Client: The target is a MarR family winged helix-turn-helix transcriptional regulator from an unclassified Exiguobacterium, possibly just one domain of it.

Target: MDTAQVALQLNKKFDQLQLLLLEDYRHFVRFDLTPQSEAILNYVMSQSNTTPSEIGTAFRISPSAVTQVLNRLEADGFIQRRRADSDKRVTLVSLGKQGLEYQVTLAELTTHLSKTYYSQIDKRELNRLVTSLDQLIDVVTRVKEDNDGTR

Starting minibinder: GLSLYQLKDKIQGVLNGLAVFFAKNFGEVEIIDEVLELKDQLWALPELDYEKSIDIINEYEDVKENSEDYSLEELREKMGKIYSDVVDVIKAAQ

Co-folded model of the target and the binder:
């Protein structure tokens, strides 16, 4: 099977799995978040701290669009903003109370998925999948960094 | 060597992980408010003990990586010790 055929199969399997697990996700994650707000919240969660500038770069959206989403997330308690002590011009964005509760809910979902589905798969095969995904992520990241550096 | 900002960032990550661990596994949701207050204290500090902070970060990551080797009660004890160490390092810097 050539690379194009394998890529098509991977995309179909990712889509199929995502659809199958949607019910589990909705059972555990019961927050009123738009898809964009949730994507940005997940980014904040993965970074421990970040900045509006980094968010704008990561999501390729304008500073005003970032501000609008962060204002909404902060008002609902999902994030908090503070000035960096070393440079007051820098705004640090991190999880607020609702953001940590969201993270707990995702951890509960992960435990559920592990006990219900992943436990029925050979651990060696799961580790191989993780390693393969790491390699793909590394390639995509490097290619995107090379493209940014040549511009 | 890590800068003060990088140490605080990693310690904040430990605090977030501890909040999730205790809330998820033991229903101890009140820790979330405690962690938020500790994060405010952490970021206000002018300095932080470098060696103690590195030890906390490494111990947390080691316990996480090897979590399958421990019972839930053993994990509770280890994570509780780490939490106490974070509190101590923050208090010592105040």
């Amino acid at each position: 099977m050539d690379t194009a055929q394998v890529a098509l199969q991977l995309n179909k399997k990712f889509d199929q799995l995502q659809l199958l697990l949607l019910e589990d996700y909705r059972h555990f994650v019961r927050f009123d978040l738009t898809p964009q707000s949730e994507a940005i919240l997940n980014y904040v969660m993965s970074q421990s701290n970040t900045t509006p500038s980094e968010i704008g770069t990561a999501f390729r959206i304008s500073p005003s669009a970032v501000t609008q989403v962060l204002n909404r997330l902060e008002a609902d308690g999902f994030i908090q903003r503070r000035r960096a002590d070393s440079d007051k011009r820098v705004t640090l964005v991190s999880l607020g109370k609702q953001g940590l509760e969201y993270q707990v809910t995702l951890a509960e979902l992960t435990t559920h998925l592990s006990k219900t589905y992943y436990s029925q798969i050979d651990k060696r095969e799961l580790n191989r999948l993780v390693t393969s995904l790491d390699q793909l992520i590394d390639v995509v990241t490097r290619v995107k960094e090379d493209n940014d550096g040549t511009r | 060597g890590l800068s003060l900002y990088q140490l605080k960032d990693k310690i904040q990550g430990v605090l977030n992980g501890l909040a999730v661990f205790f809330a998820k596994n033991f229903g101890e949701v009140e820790i979330i408010d405690e962690v938020l207050e500790l994060k405010d204290q952490l970021w206000a500090l002018p300095e932080l003990d470098y060696e103690k902070s590195i030890d906390i970060i490494n111990e947390y990551e080691d316990v996480k990586e090897n979590s399958e080797d421990y019972s839930l009660e053993e994990l509770r004890e280890k994570m509780g010790k780490i939490y106490s160490d974070v509190v101590d390092v923050i208090k010592a810097a105040q």

How does the binder sit?

Consultant: Every structure here is modeled and every binding outcome predicted, not measured. The binder mainly uses helices 1 and 2. Its N16, V20, A23, I32 and L36 cover a largely nonpolar helical patch around target L100 and V104. Binder Y5 and W43 rest on target L92, while D9 and Q12 hydrogen-bond to the target's S48–N49 loop. Binder D33, D40 and E68 form salt bridges with target K97, R82 and K123, respectively.

Client: What do K24M and D33N do together?

Consultant: This variant comes out far behind the start in the prediction. Binder K24 lies against target A107 and E108 and hydrogen-bonds to T111, while D33 pairs with K97. With both charges removed, no reliable binding arrangement emerges. Either replacement could be responsible.

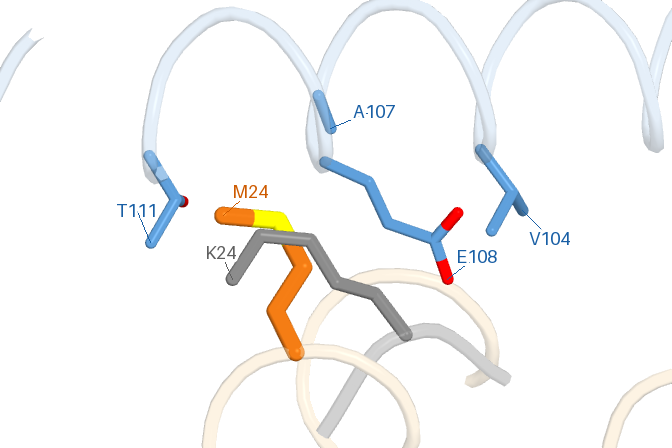
K24M near target V104, A107, E108 and T111, with the old side chain gray, the new orange and target residues blue. Here and below, any dashes link polar atoms that lie close in one sampled model; a bond that most other predictions lack is treated as absent in the text.

Client: What about Y5M with E68Q?

Consultant: The prediction puts it level with the start, which remains the incumbent. Methionine leaves target L92 and only grazes A84 and S86, and glutamine gives up the salt bridge to K123. Neither original contact seems essential.

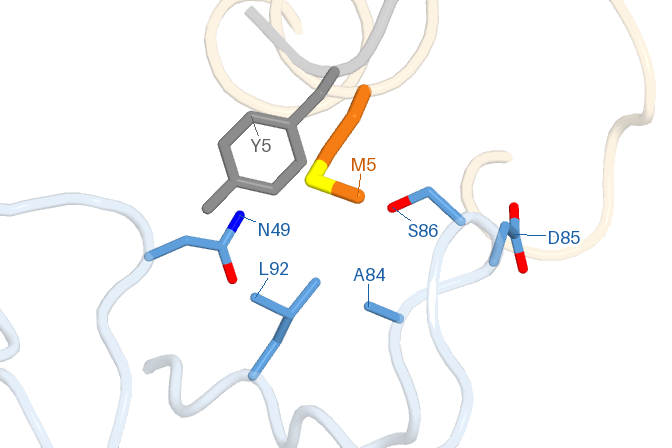
Y5M with target N49, A84, S86 and L92.

Client: And A23S with I32R?

Consultant: That pair falls far behind in the prediction, and the model finds no convincing placement. Binder A23 meets target V104, and I32 meets K97 and L100. Both replacements add polarity to a greasy patch, and arginine may also repel K97, but their effects cannot be separated.

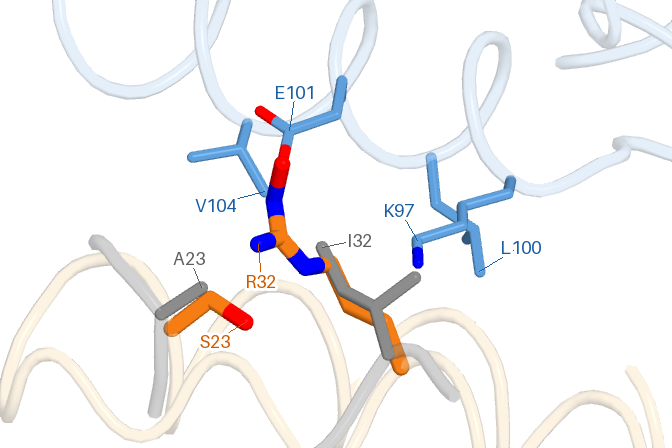
I32R and A23S with target K97, L100, E101 and V104.

Client: How does W43F fare?

Consultant: It comes out behind in the prediction. Tryptophan spans target N49, R82 and L92, whereas phenylalanine reaches only R82. Binder D9 also loses hydrogen bonds to S48 and the N49 side chain. The larger ring probably steadies this end of the interface.

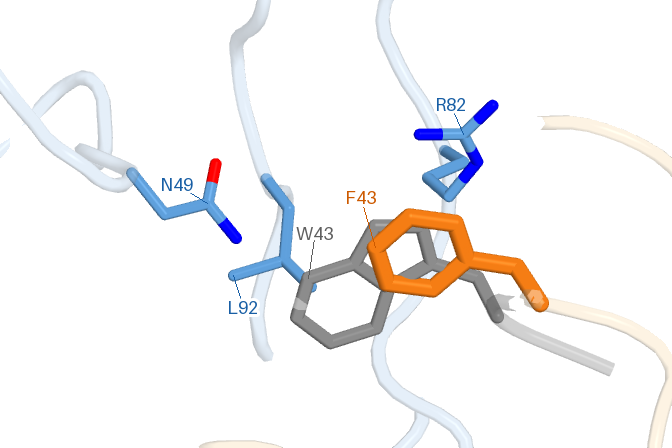
W43F with target N49, R82 and L92.

Client: Suppose we combine K24L and I32V.

Consultant: The predicted result is far behind the incumbent. Leucine still lies against target A107 and E108 but cannot hydrogen-bond to T111. Valine keeps K97 and L100 as neighbors, with one carbon fewer. The missing bond, thinner packing or both may be the cost.

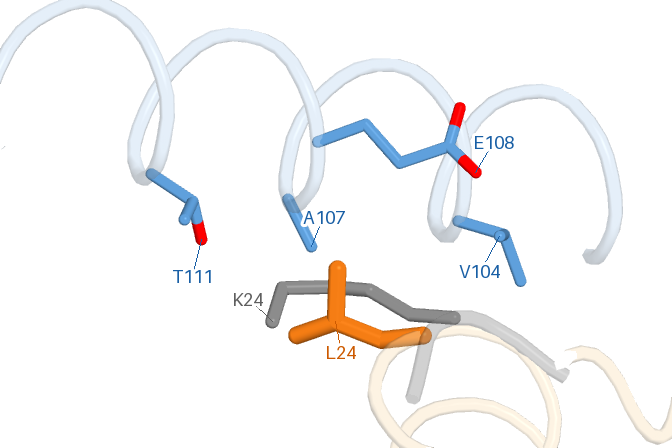
K24L with target V104, A107, E108 and T111.

Client: What happens with V29Y?

Consultant: It comes out ahead in the prediction and becomes the incumbent. Valine has no lasting contact with the target, but tyrosine reaches V104, and binder I32 now also meets E101. The ring plausibly extends coverage of the nonpolar patch.

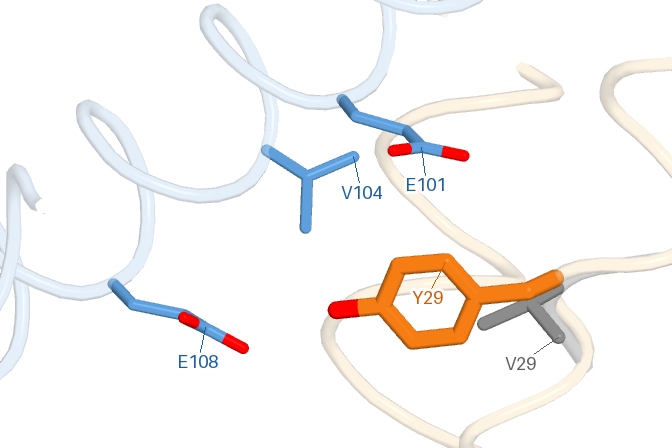
V29Y with target E101, V104 and E108.

Client: And A23Q on that background?

Consultant: In the prediction it lands far behind. Glutamine still touches target V104, but binder Y29 no longer does, and D9 loses its hydrogen bond to the N49 backbone. That distant loss suggests the binder shifts as a whole.

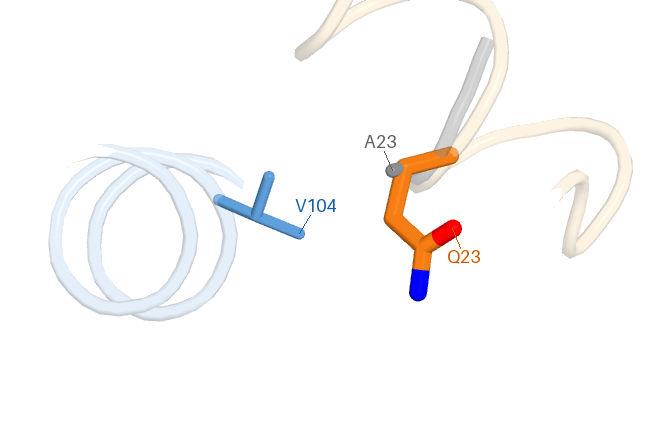
A23Q beside target V104.

Client: What does E30D change?

Consultant: Very little: it ties with the incumbent in the prediction. Neither acid holds a contact with the target, so shortening the side chain leaves the interface much as it is.

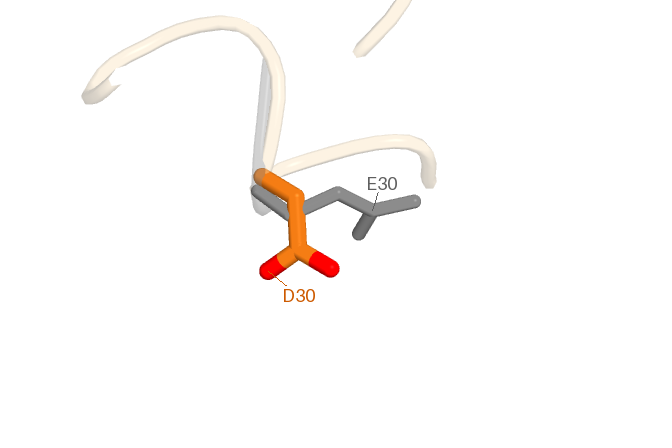
E30D, with no target residue close enough to draw.

Client: What about D40Y?

Consultant: The prediction leaves this variant far behind. Aspartate forms a salt bridge with target R82, while neutral tyrosine finds no stable partner. Losing that charge pair is the likely cause.

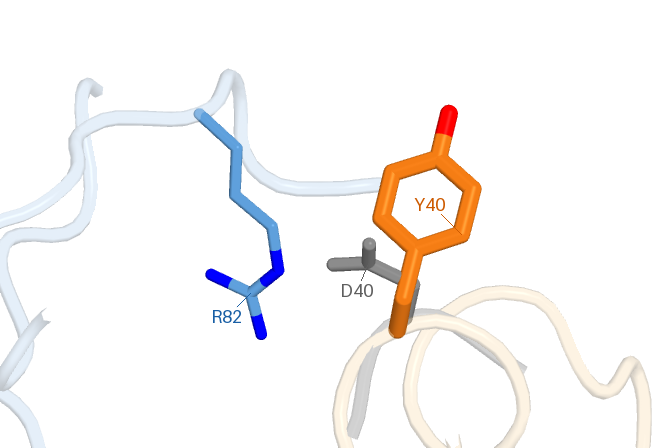
D40Y beside target R82.

Client: How do V20Y and I32V do together?

Consultant: They come out far behind in the prediction, without a dependable docked structure. In the incumbent, V20 fits against target Q103 and V104, and I32 against K97, L100 and E101. Tyrosine may crowd its site, but I32V appears in an earlier losing pair too, so the blame is unresolved.

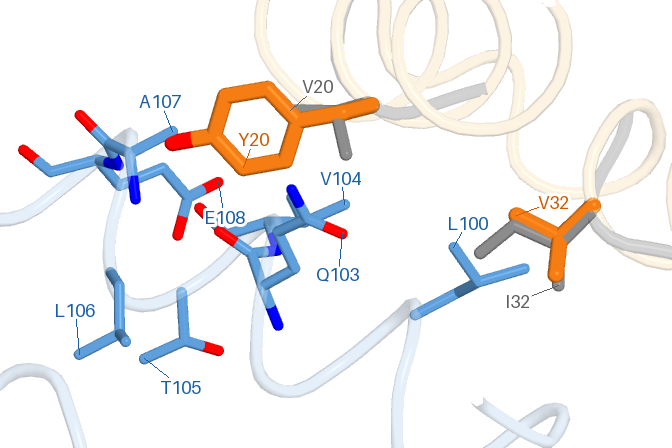
I32V and V20Y laid onto the earlier design's pose, with target residues including L100, Q103, V104 and A107.

Client: And N16Q with A44E?

Consultant: The prediction has them about even with the incumbent, which stays. Glutamine keeps asparagine's amide group and its contact with target L100. Alanine only brushes target D85, and glutamate makes no lasting contact, so little is exchanged.

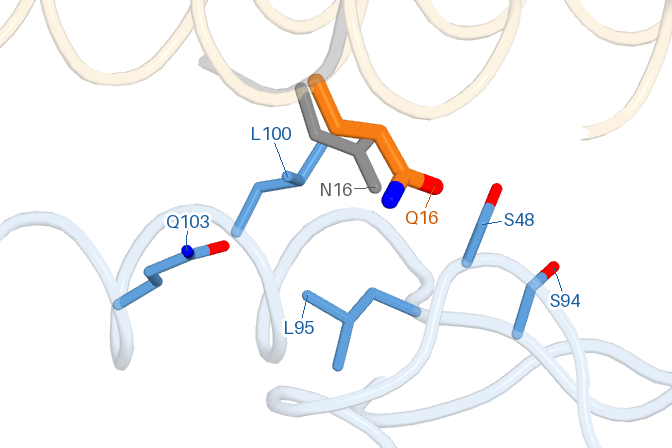
N16Q with target S48, L95, L100 and Q103.

Client: What comes of D9S with K39E?

Consultant: This variant moves ahead in the prediction and is the new incumbent, keeping Y29. Binder D9's hydrogen bonds to target N49 disappear, as do K39's to Q80, S94 and the L95 backbone. Serine only skims S48 and N49, and glutamate Q80 and R82. However, binder Y5 now bonds to N49, and Q12 switches from the S48 backbone to S94, while I32 leaves E101. The rearranged network may fit better, or an acid may suit R82's surroundings, but neither replacement can take sole credit.

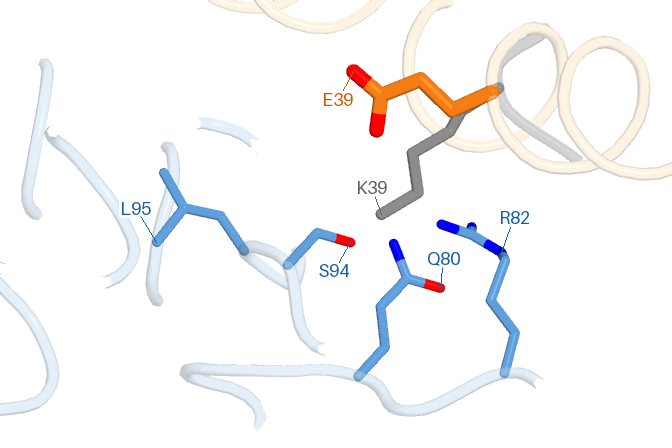
K39E with target Q80, R82, S94 and L95.

Client: How about E68Y?

Consultant: It draws level in the prediction and is not kept. Binder E68 by now has only a faint contact with target K123, and tyrosine has nothing steady. As with glutamine there, the charge seems dispensable.

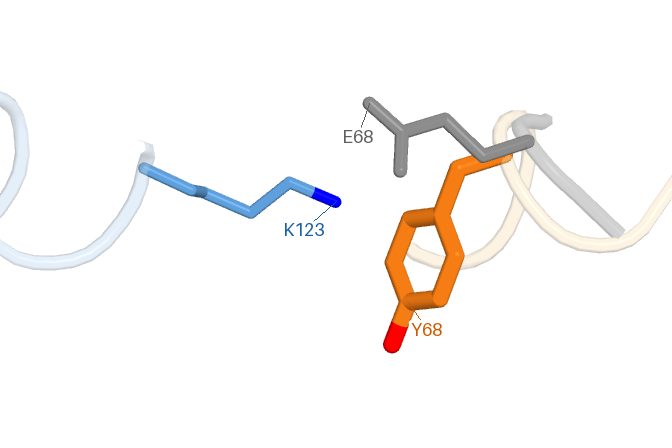
E68Y beside target K123.

Client: What of Q12E with V20A?

Consultant: Together they finish far behind in the prediction. Glutamate keeps the bond to target S94, adds one to N49 and forms a salt bridge with R82, and binder N16 gains a backbone-mediated bond with Q103. But alanine retains only Q103, losing V104, and binder W43 slips off N49. Lost packing may outweigh the polar gains, though neither replacement is tested alone.

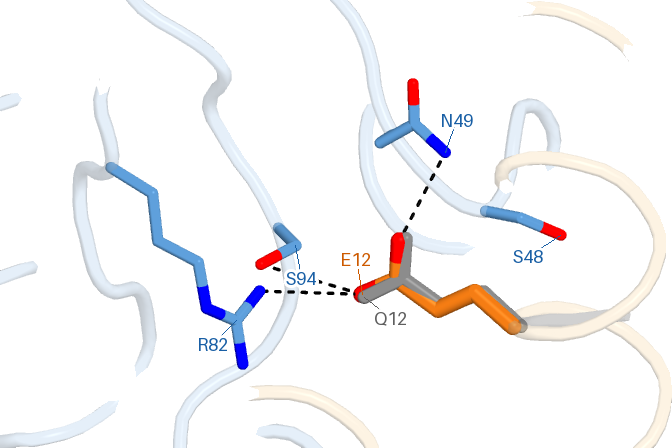
Q12E with target S48, N49, R82 and S94.

Client: And Y29M?

Consultant: The prediction shows no real difference, so tyrosine stays. Methionine gives up target V104 and only grazes E101, while binder I32 regains E101. The ring's contact with V104 therefore seems optional in this background, and may not fully explain the earlier gain.

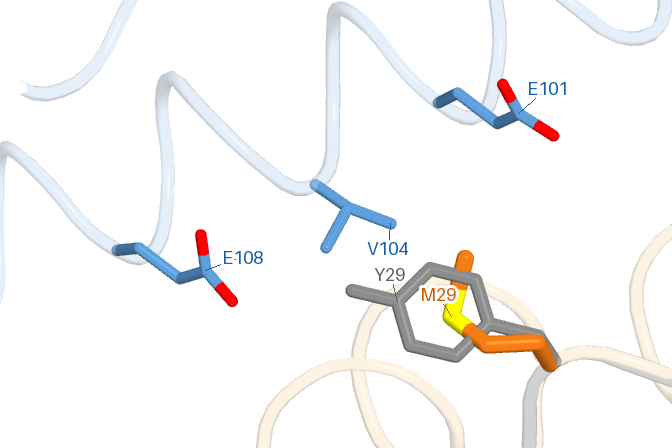
Y29M with target E101, V104 and E108.

Client: What does A23H do?

Consultant: It comes out even in the prediction, and alanine stays. Histidine keeps contact with target V104, binder Y29 loses it, and I32 picks up E101. Size alone therefore cannot explain the glutamine result. A flat ring may suit V104 better than a flexible amide, though the background also differs.

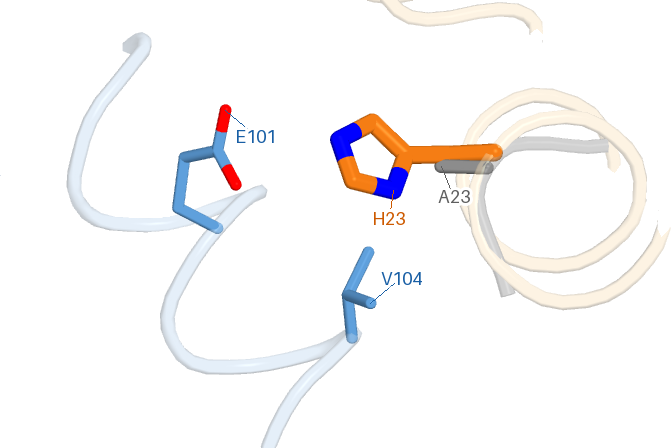
A23H with target E101 and V104.

Client: And N16L?

Consultant: Leucine drops the design far behind in the prediction. It still rests on target L100, but binder Y5 loses its hydrogen bond to N49, while E39 gains one to Q80. Those contacts hardly explain so large a fall. Since glutamine is tolerated, this site, near polar S48 and Q103, may prefer an amide.

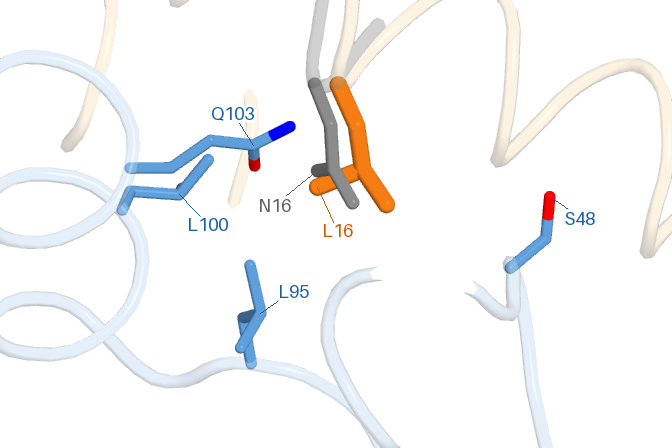
N16L with target S48, L95, L100 and Q103.

Client: Which design is best overall?

Consultant: The one carrying V29Y, D9S and K39E. It comes out far ahead of the start in the prediction, with a confidently modeled interface.

Its sequence: GLSLYQLKSKIQGVLNGLAVFFAKNFGEYEIIDEVLELEDQLWALPELDYEKSIDIINEYEDVKENSEDYSLEELREKMGKIYSDVVDVIKAAQ

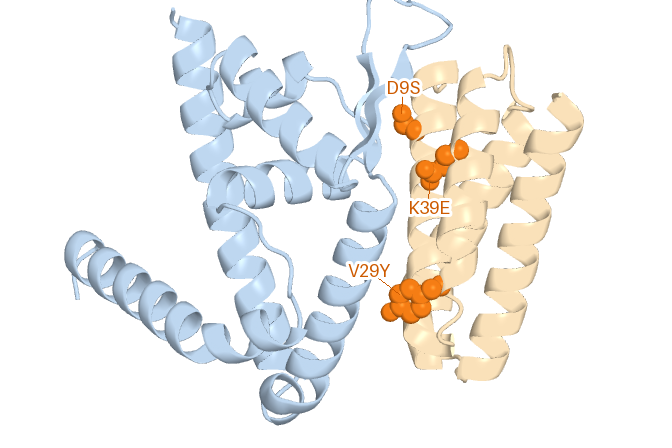
The whole final complex, target pale blue and binder pale orange, with side chains that differ from the start as orange spheres.

Client: So what does this target want from a binder?

Consultant: The predictions favor close nonpolar packing around target L100 and V104, supplied by binder V20, A23, I32 and L36, with tyrosine or methionine at 29 and an amide at 16. At the other end, they favor tryptophan at 43 across target N49, R82 and L92, and aspartate at 40 pairing with R82. Binder S9 and E39 are favored as a pair, accompanied by hydrogen bonds from Y5 to target N49 and from Q12 to S94.

Binder K24, bonding to target T111, and D33, pairing with K97, look worth keeping, although evidence for them, and for V20 and I32, comes only from paired replacements. Binder positions 30, 44 and 68 tolerate the changes tried.

The predictions argue against leucine at 16, glutamine at 23, tyrosine at 40 and a smaller ring at 43, and give no reason to trade central packing for extra polar bonds.